# The interface between a minibinder and a RelE/ParE family toxin

The target was a RelE/ParE family toxin from a type II toxin-antitoxin system, in which a protein antitoxin normally holds the toxin in check. Its binding site consisted mainly of loop and strand residues, with hydrophobic side chains lying beside a stretch rich in positive charge.

Target sequence: MFEVYLSGKASKTLRRLDKKTAGKIKRILTSLRTSPIPIRKHDVRKVSGARDFYRIRVSDFRIVYRILWGIKEINVIKISRKDDETYKLKR

Starting sequence of the 72-residue binder: MELFAVIQFVSNKKGRRLEVKGIFSTDEAAEKYVKELEKKEKDKDVRYLPIAFNDEKQLEKGVEYLRKALAQ

Co-folded model of the target and the binder:
Amino acid sequence: MFEVYLSGKASKTLRRLDKKTAGKIKRILTSLRTSPIPIRKHDVRKVSGARDFYRIRVSDFRIVYRILWGIKEINVIKISRKDDETYKLKR
Amino acid sequence: MELFAVIQFVSNKKGRRLEVKGIFSTDEAAEKYVKELEKKEKDKDVRYLPIAFNDEKQLEKGVEYLRKALAQ
């Protein structure tokens, strides 16, 4: 089972989202504990040019996370809306 | 030595399963192969994803984990 940790940035974003959206994201993050690549239920993609990084697209937001297979940890790096193109260009 | 496994995920009436389609030494090669497979794939229940591992041992354990997770 994987332990899921949020970055300071991801945590801050989650706190600022409306209750409905935050709840939806929290449920997905909880599911990563047992399904680190939840490809059956969600649109999961690899982040191009970045090793170990994946992106889940849910409604109008994106969850970027890293999988550490050796220690069974998932680091949630960033949570952003799809209309925030700066995350795609500045990383 | 890091590895990039291109993994096929199938979810249909016969069940849920995965298969390693190829193992590559670079992210770029794995992504290119995924695009090739996707162009030929006509089944909407089939998905392809490149997954990074640190070495062959981690790849084997990771793939086994994913098989068990997919079955649920």

In the starting model, binder strand 3 ran along target I37, I39, K46 and Y54. Binder helix 1 faced target K46, S48 and G49, while helix 2 covered target F2, P36 and W69. All structures and effects on binding described here were computed rather than measured. Each candidate was made by mutating the parent sequence, the best binder at that point, and was compared with it.

## The charged edge and the end of helix 2

The first candidate combined E to Q at position 2, E to Y at position 31 and A to H at position 69. Binder E2 had formed a salt bridge with target R51, E31 had hydrogen-bonded to target S48, and A69 had grazed target T34 and S35. Predicted binding after these mutations was reduced, and they were dropped. The binder could no longer be placed reliably. Removing acidic groups opposite a basic surface was a plausible cause, although no single mutation could be blamed.

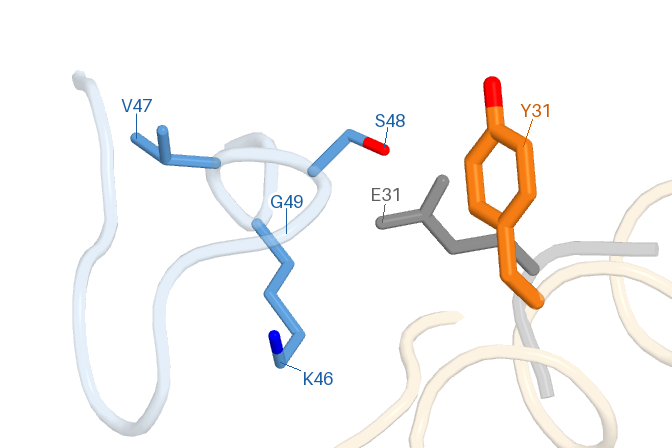
E to Y at position 31, with the old side chain in gray, the new one in orange and target K46, V47, S48 and G49 in blue. Each close-up shows one of several predicted models, with close polar atoms joined by dashes; only those that persist from model to model count as bonds in the text.

The mutation L to F at position 70 altered a helix 2 residue that had made no consistent contact with the target. Modelled in the complex, this variant was a stronger binder, and it became the parent sequence. The new ring lay against target I39 and R40. Phenylalanine probably reached a surface that leucine could not, formed by the isoleucine and the long arginine side chain.

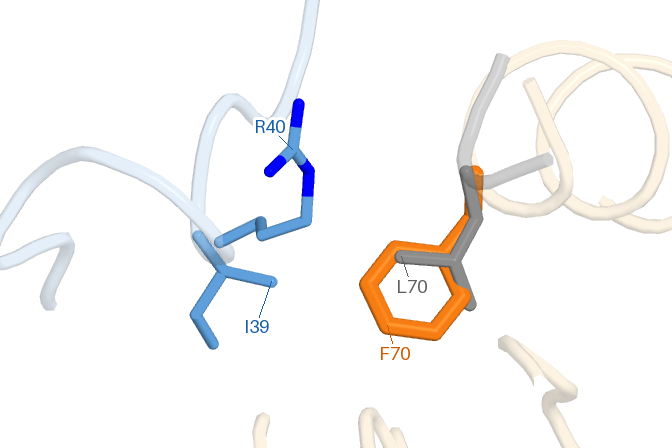
L to F at position 70, beside target I39 and R40.

## Strand 3 and its neighbours

The next candidate carried R to M at position 47, L to V at position 49 and Y to H at position 65. Binder R47 had touched target I39 and paired with D43, despite the like charge of target R45 nearby. Binder L49 had nestled among target I37, I39, R45, K46 and Y54, while Y65 had covered target F2, P36 and W69 and hydrogen-bonded to the T34 backbone. The variant showed greatly reduced predicted binding and was discarded. No dependable complex emerged, perhaps because a salt bridge was removed just as the other side chains shrank.

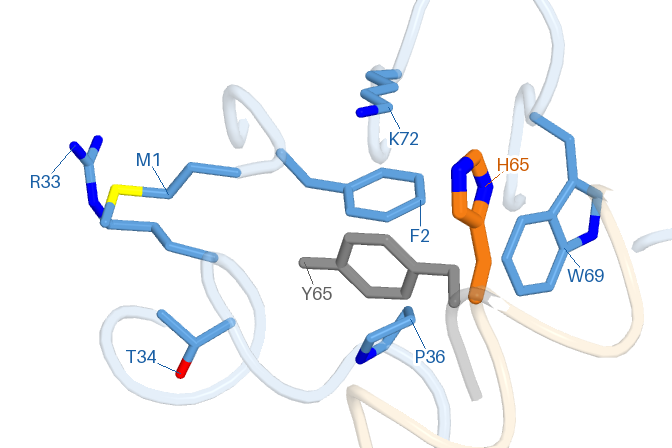
Y to H at position 65, overlaid on the parent's pose near target F2, T34, P36 and W69.

A to P at position 52 changed a strand 3 residue that had touched target R51 and made a backbone hydrogen bond with target Y54. Computed binding after this mutation fell sharply, so the parent sequence was kept. The variant had no well-defined position on the target. Proline lacks an amide hydrogen and restricts the backbone, which may have been hard to accommodate in a strand already containing binder P50.

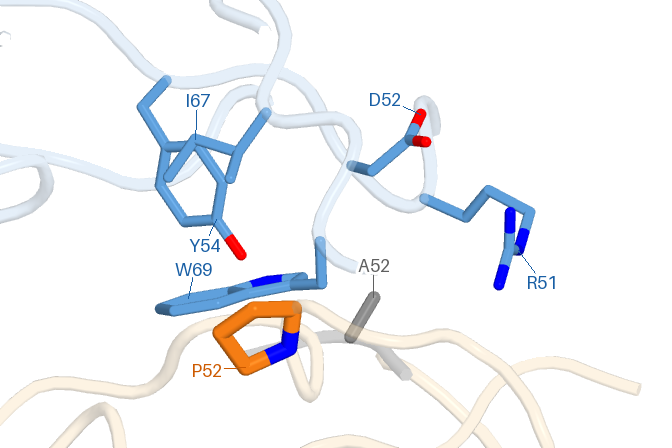
A to P at position 52, overlaid on the parent's pose near target R51, D52 and Y54.

R to E at position 47 reversed the charge of the residue that had lain against target I39 and paired with D43. In the model this variant was a much weaker binder, and it was not retained. Its placement was uncertain. Glutamate would be expected to repel target D43, and any attraction to target R45 apparently failed to compensate.

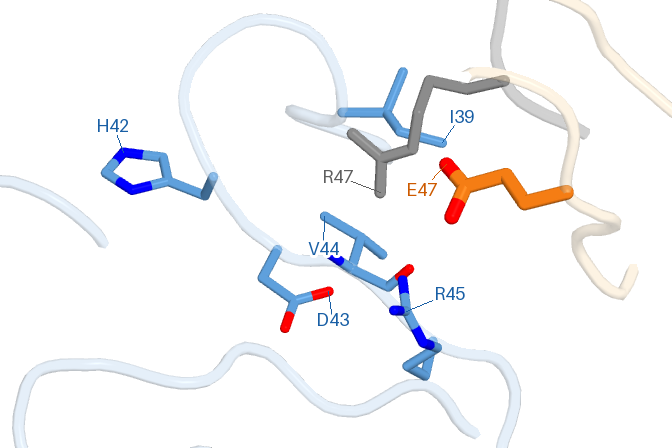
R to E at position 47, overlaid on the parent's pose near target I39, D43 and R45.

## The helices at the target loops

A to Y at position 69 put a large ring in helix 2 where alanine had only brushed target T34. The variant showed reduced predicted binding and was set aside. Tyrosine likewise only brushed target T34, so its bulk added no useful packing, but the contacts did not explain the decline.

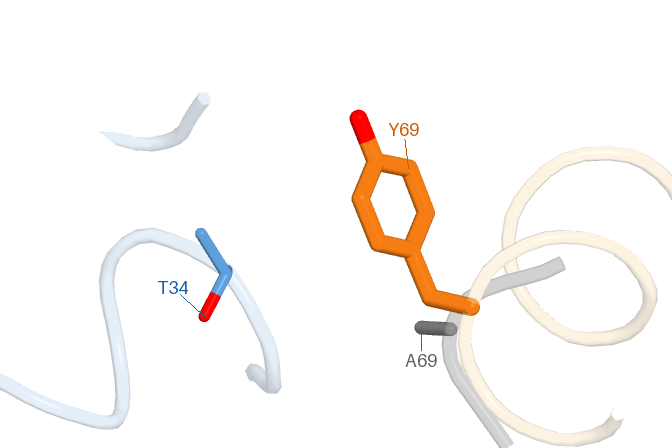
A to Y at position 69, beside target T34.

Another candidate joined S to D at position 11, D to N at position 27 and Y to E at position 65. Binder S11 had grazed target R40, D27 had paired with target K46 and hydrogen-bonded to the G49 backbone, and Y65 had covered target F2, P36 and W69. Predicted binding after these mutations was greatly reduced, and none was kept. The model gave no reliable arrangement of the chains. Losing the salt bridge and placing a charge against a hydrophobic patch could both have contributed.

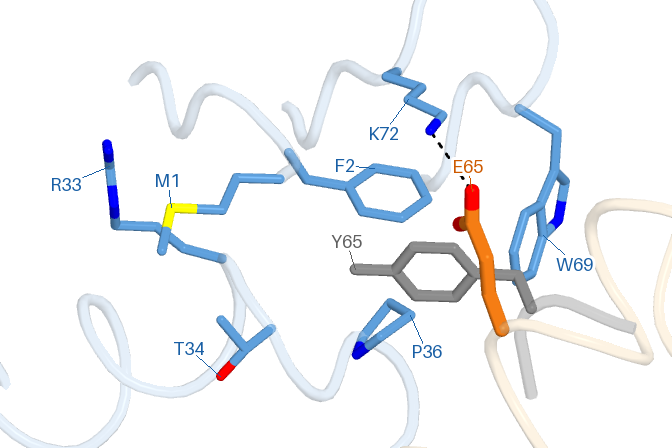
Y to E at position 65, near target F2, T34, P36 and W69.

D to E at position 27 lengthened the helix 1 side chain that had engaged target K46 and G49, while preserving its charge. The modelled variant was a far weaker binder, and aspartate was retained. No convincing pose was found. The extra methylene may have misplaced the carboxylate in this particular parent, suggesting that charge alone was insufficient.

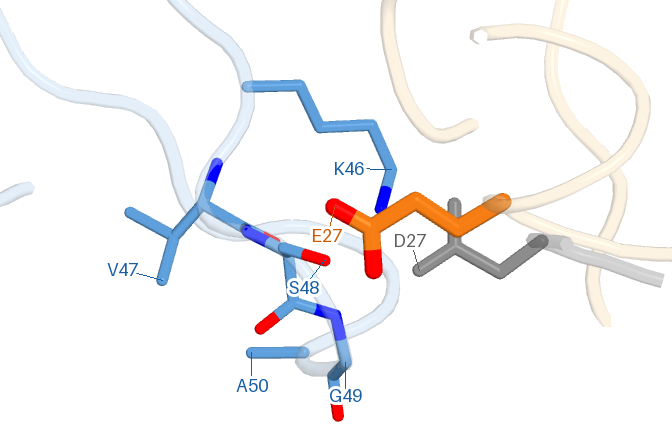
D to E at position 27, overlaid on the parent's pose near target K46, S48 and G49.

## The hydrophobic face and strand 1

F to L at position 9 was combined with I to M at position 51 and F to I at position 53. These strand residues had rested, respectively, on target I39, on I37 and W69, and on W69. The variant showed much weaker computed binding and was dropped. It could not be positioned with confidence. All the replacements were hydrophobic, so altered shape was a likely cause, although the responsible position was not isolated.

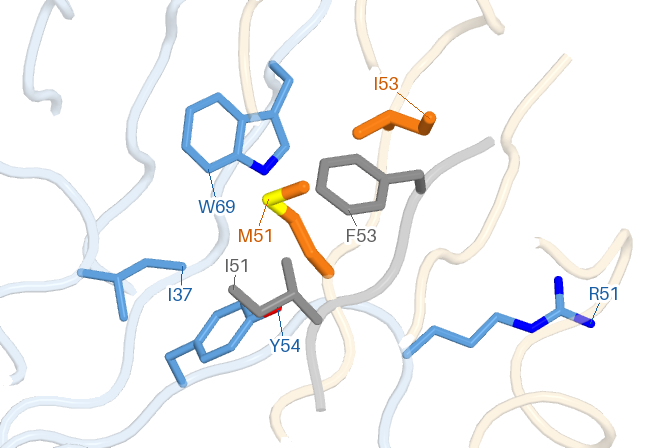
I to M at position 51 and F to I at position 53, near target I37, Y54 and W69.

In helix 2, G to Q at position 62 accompanied Y to I at position 65 and A to M at position 71. Binder G62 had scarcely reached target W69, Y65 had covered target F2, P36 and W69 while bonding to the T34 backbone, and A71 had lacked a regular partner. Predicted binding after these mutations improved, and all three were carried forward.

Binder Q62 now lay against target W69, I65 preserved the hydrophobic packing without the hydrogen bond, and M71 made no lasting contact. Elsewhere, binder E38 paired with target R45, P50 gained a backbone hydrogen bond to target Y54, and A69 settled against target S35. Binder I51 lost its packing with target I37 and W69, as did F53 with W69. The helix may have taken over part of the strand's role, though no mutation could be credited alone.

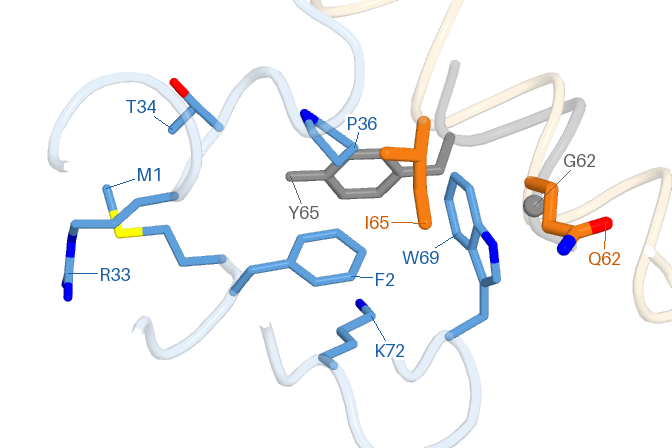
Y to I at position 65 and G to Q at position 62, near target F2, P36 and W69.

I to L at position 7 moved the branch point of a strand 1 side chain that had no persistent target contact. Modelled with the target, the variant was a stronger binder and became the parent sequence. Leucine also stayed out of the interface, and binder R47 lost a hydrogen bond to the backbone of target V44. These contacts did not account for the gain.

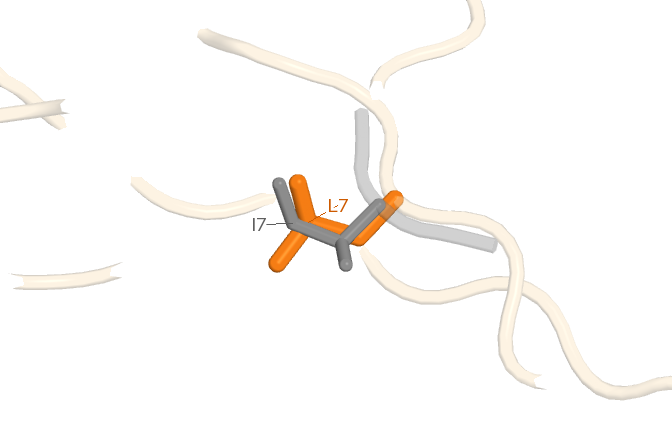
I to L at position 7, with no target residue near enough to be drawn.

## Around target K46, R51 and Y54

The next candidate combined P to S at position 50, A to P at position 52 and K to E at position 61. Binder P50 had touched target K46 and made a backbone hydrogen bond with Y54, A52 had rested on target R51, and K61 had no stable contact. The variant showed improved predicted binding and replaced the parent sequence.

Binder S50 kept the bond to target Y54, while P52 only skimmed target R51, D52, Y54 and W69. Binder F4 shifted from target K46 to R51, D27 also met target R51, and E31 came against target K46. The hydrogen bonds from binder D27 and R47 to the backbones of target G49 and I39 were lost. Proline at position 52 had been unfavorable alone, so removing the nearby proline may have let the strand accept it, although other positions had also changed.

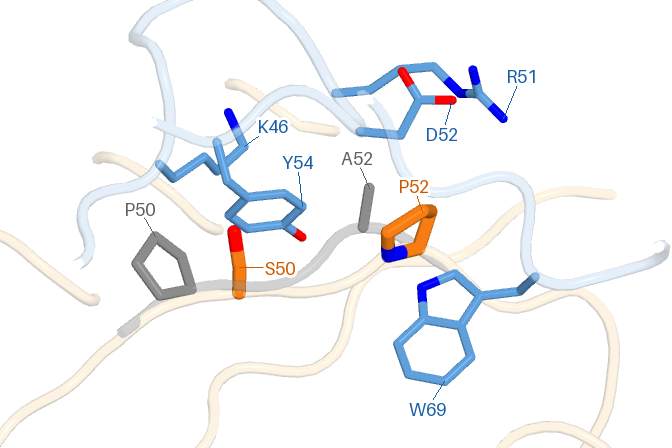
A to P at position 52 and P to S at position 50, near target K46, R51 and Y54.

F to S at position 4 was tested with D to P at position 27 and P to I at position 52. Binder F4 and D27 had both leaned on target R51, D27 had paired with target K46, and P52 had made only glancing contacts. Computed binding after these mutations was greatly reduced, and the parent sequence stood.

Neither S4 nor P27 of the binder held a target contact, and E31 lost its salt bridge to target K46 and its hold on S48. Binder I52 did reach target K46 and R51, while E38, R47 and L49 gained contacts with target R45, I39 and V44, respectively. The lost aromatic and acidic contacts probably outweighed these additions.

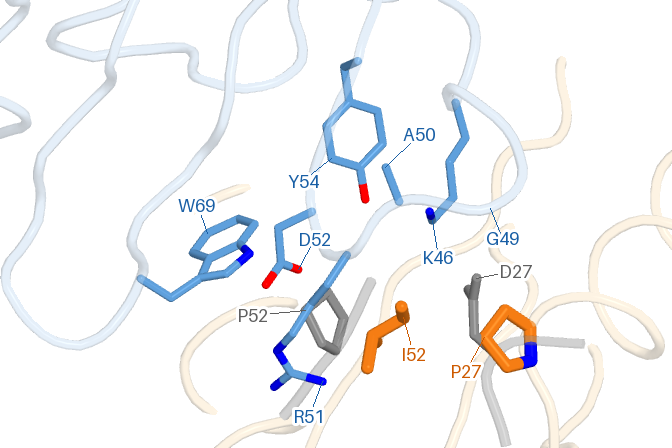
P to I at position 52 and D to P at position 27, near target K46, R51 and Y54.

D to E at position 27 was then combined with S to P at position 50 and P to A at position 52. Binder D27 had engaged target K46 and R51, S50 had bonded to target Y54, and P52 had skimmed the surface around target R51. The modelled variant was seemingly no different as a binder and was not adopted.

Binder E27 kept the salt bridge to target K46 and reached S48 and the G49 backbone, while the restored P50 and A52 met target K46 and R51. Other gains, including a hydrogen bond from binder N54 to target R51, may have balanced the contacts lost between binder F4 and target R51 and between binder E31 and target K46. Tolerance of glutamate at position 27 thus appeared to depend on the surrounding sequence.

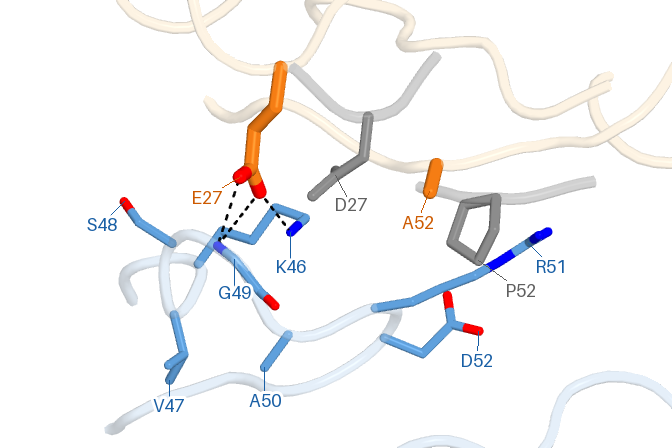
D to E at position 27 and P to A at position 52, near target K46, S48, G49 and R51.

E to F at position 31 replaced a helix 1 carboxylate that had paired with target K46 and hydrogen-bonded to S48 and the G49 backbone. The variant showed reduced predicted binding and was rejected. The binder adopted a different pose, with F31 against target Y5, L68, I71, E73 and N75. Glutamate's polar contacts, which a phenyl ring cannot reproduce, had probably helped to set the original orientation.

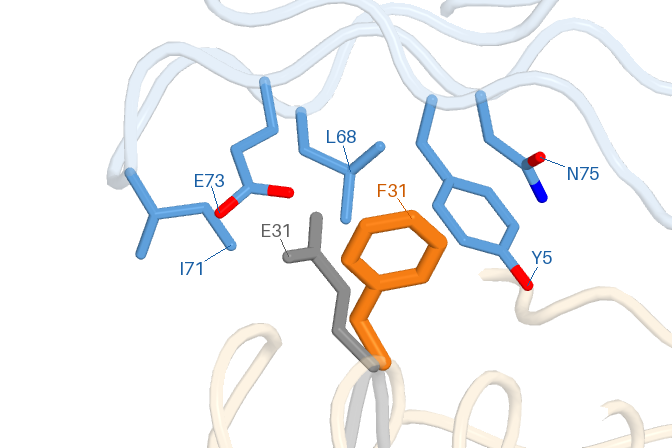
E to F at position 31, with the parent overlaid on the new pose near target Y5, L68, I71, E73 and N75.

## Across the helices and strand 3

A to G at position 69 removed the methyl group of a residue that had rested on target S35. Predicted binding after this mutation was essentially unchanged, and alanine was kept. Glycine only grazed target S35, but binder E61 gained a salt bridge with target K72 and I65 met target W69, possibly offsetting the loss.

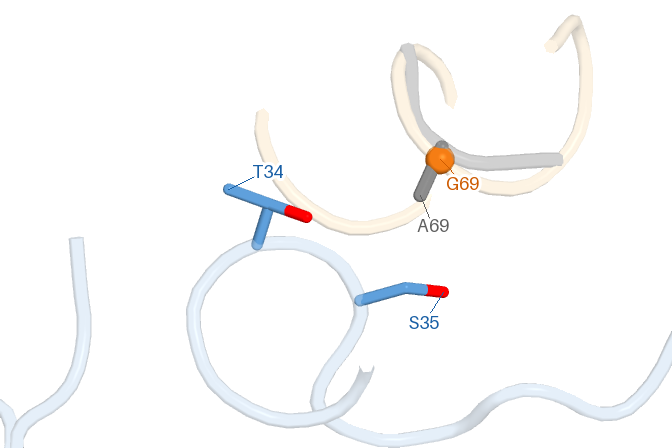
A to G at position 69, beside target T34 and S35.

Another candidate carried R to M at position 47, Q to F at position 62 and L to W at position 66. Binder R47 had engaged target I39, D43 and the V44 backbone, Q62 had touched target W69, and L66 had fitted against target P36, I37 and W69. In the model this variant was a much weaker binder, and it was discarded. No trustworthy placement was obtained. Methionine could not replace arginine's polar bonds, and the larger rings may have crowded the helix face.

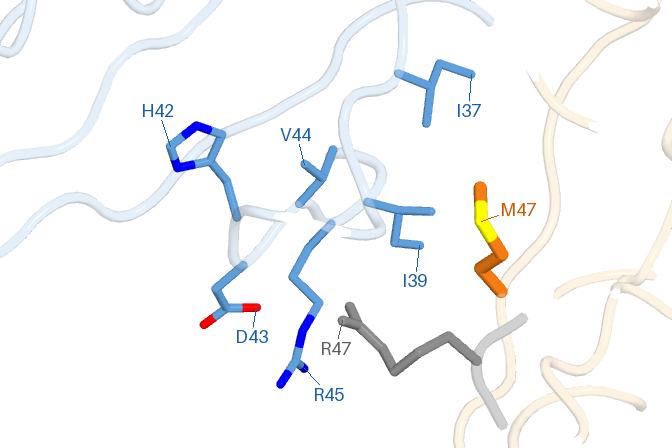
R to M at position 47, overlaid on the parent's pose near target I39, D43 and V44.

D to E at position 27 and S to P at position 50 were also tested with Q to G at position 62. Binder D27 had engaged target K46 and R51, S50 had bonded to target Y54, and Q62 had lain against target W69. The variant showed greatly reduced predicted binding and was not kept. Its pose was unresolved. Prolines again occupied both positions 50 and 52, consistent with a strained strand, although the longer acid and the missing glutamine could also have mattered.

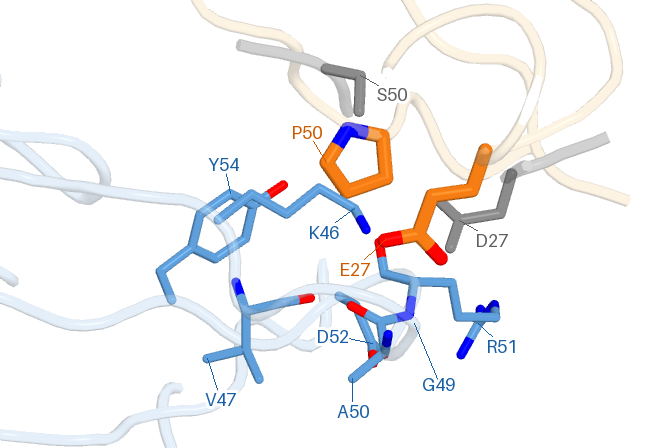
D to E at position 27 and S to P at position 50, overlaid on the parent's pose near target K46, R51 and Y54.

## The interface as a whole

The best design overall had this sequence: MELFAVLQFVSNKKGRRLEVKGIFSTDEAAEKYVKELEKKEKDKDVRYLSIPFNDEKQLEEQVEILRKAFMQ

It differed from the start by carrying L7, S50, P52, E61, Q62, I65, F70 and M71. Its predicted binding was far better than that of the starting design, and its interface was modelled with confidence.

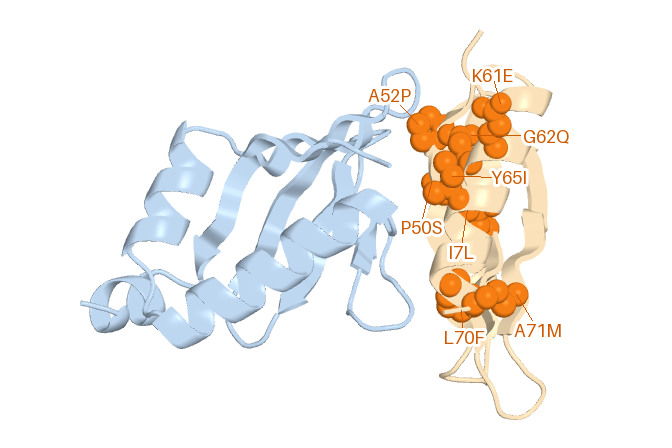
The whole final complex, with the target in pale blue, the binder in pale orange and the side chains that differ from the start as orange spheres.

The predictions favored a binder that matched the target's charges and covered its hydrophobic surface. On the polar side, this meant acidic residues at binder positions 27 and 31 facing target K46, and arginine at position 47 facing target D43. Aspartate was the safer acid at position 27. Binder E2 and F4 supplied charge and aromatic packing at target R51, though neither was tested alone.

On the hydrophobic side, the models favored phenylalanine at position 70 against target I39 and R40. The best design also placed F9 and L49 at target I39, the aliphatic I65 and L66 across target F2, P36, I37 and W69, and Q62 against target W69, although the evidence for these came from combined mutations. A small residue suited binder position 69, and serine at position 50 maintained the backbone bond to target Y54. The predictions argued against reversing the charge at position 47 and against aromatic rings at positions 31 and 69. Less directly, they discouraged methionine at position 47, an acid at position 65, large rings at both 62 and 66, and prolines at both 50 and 52.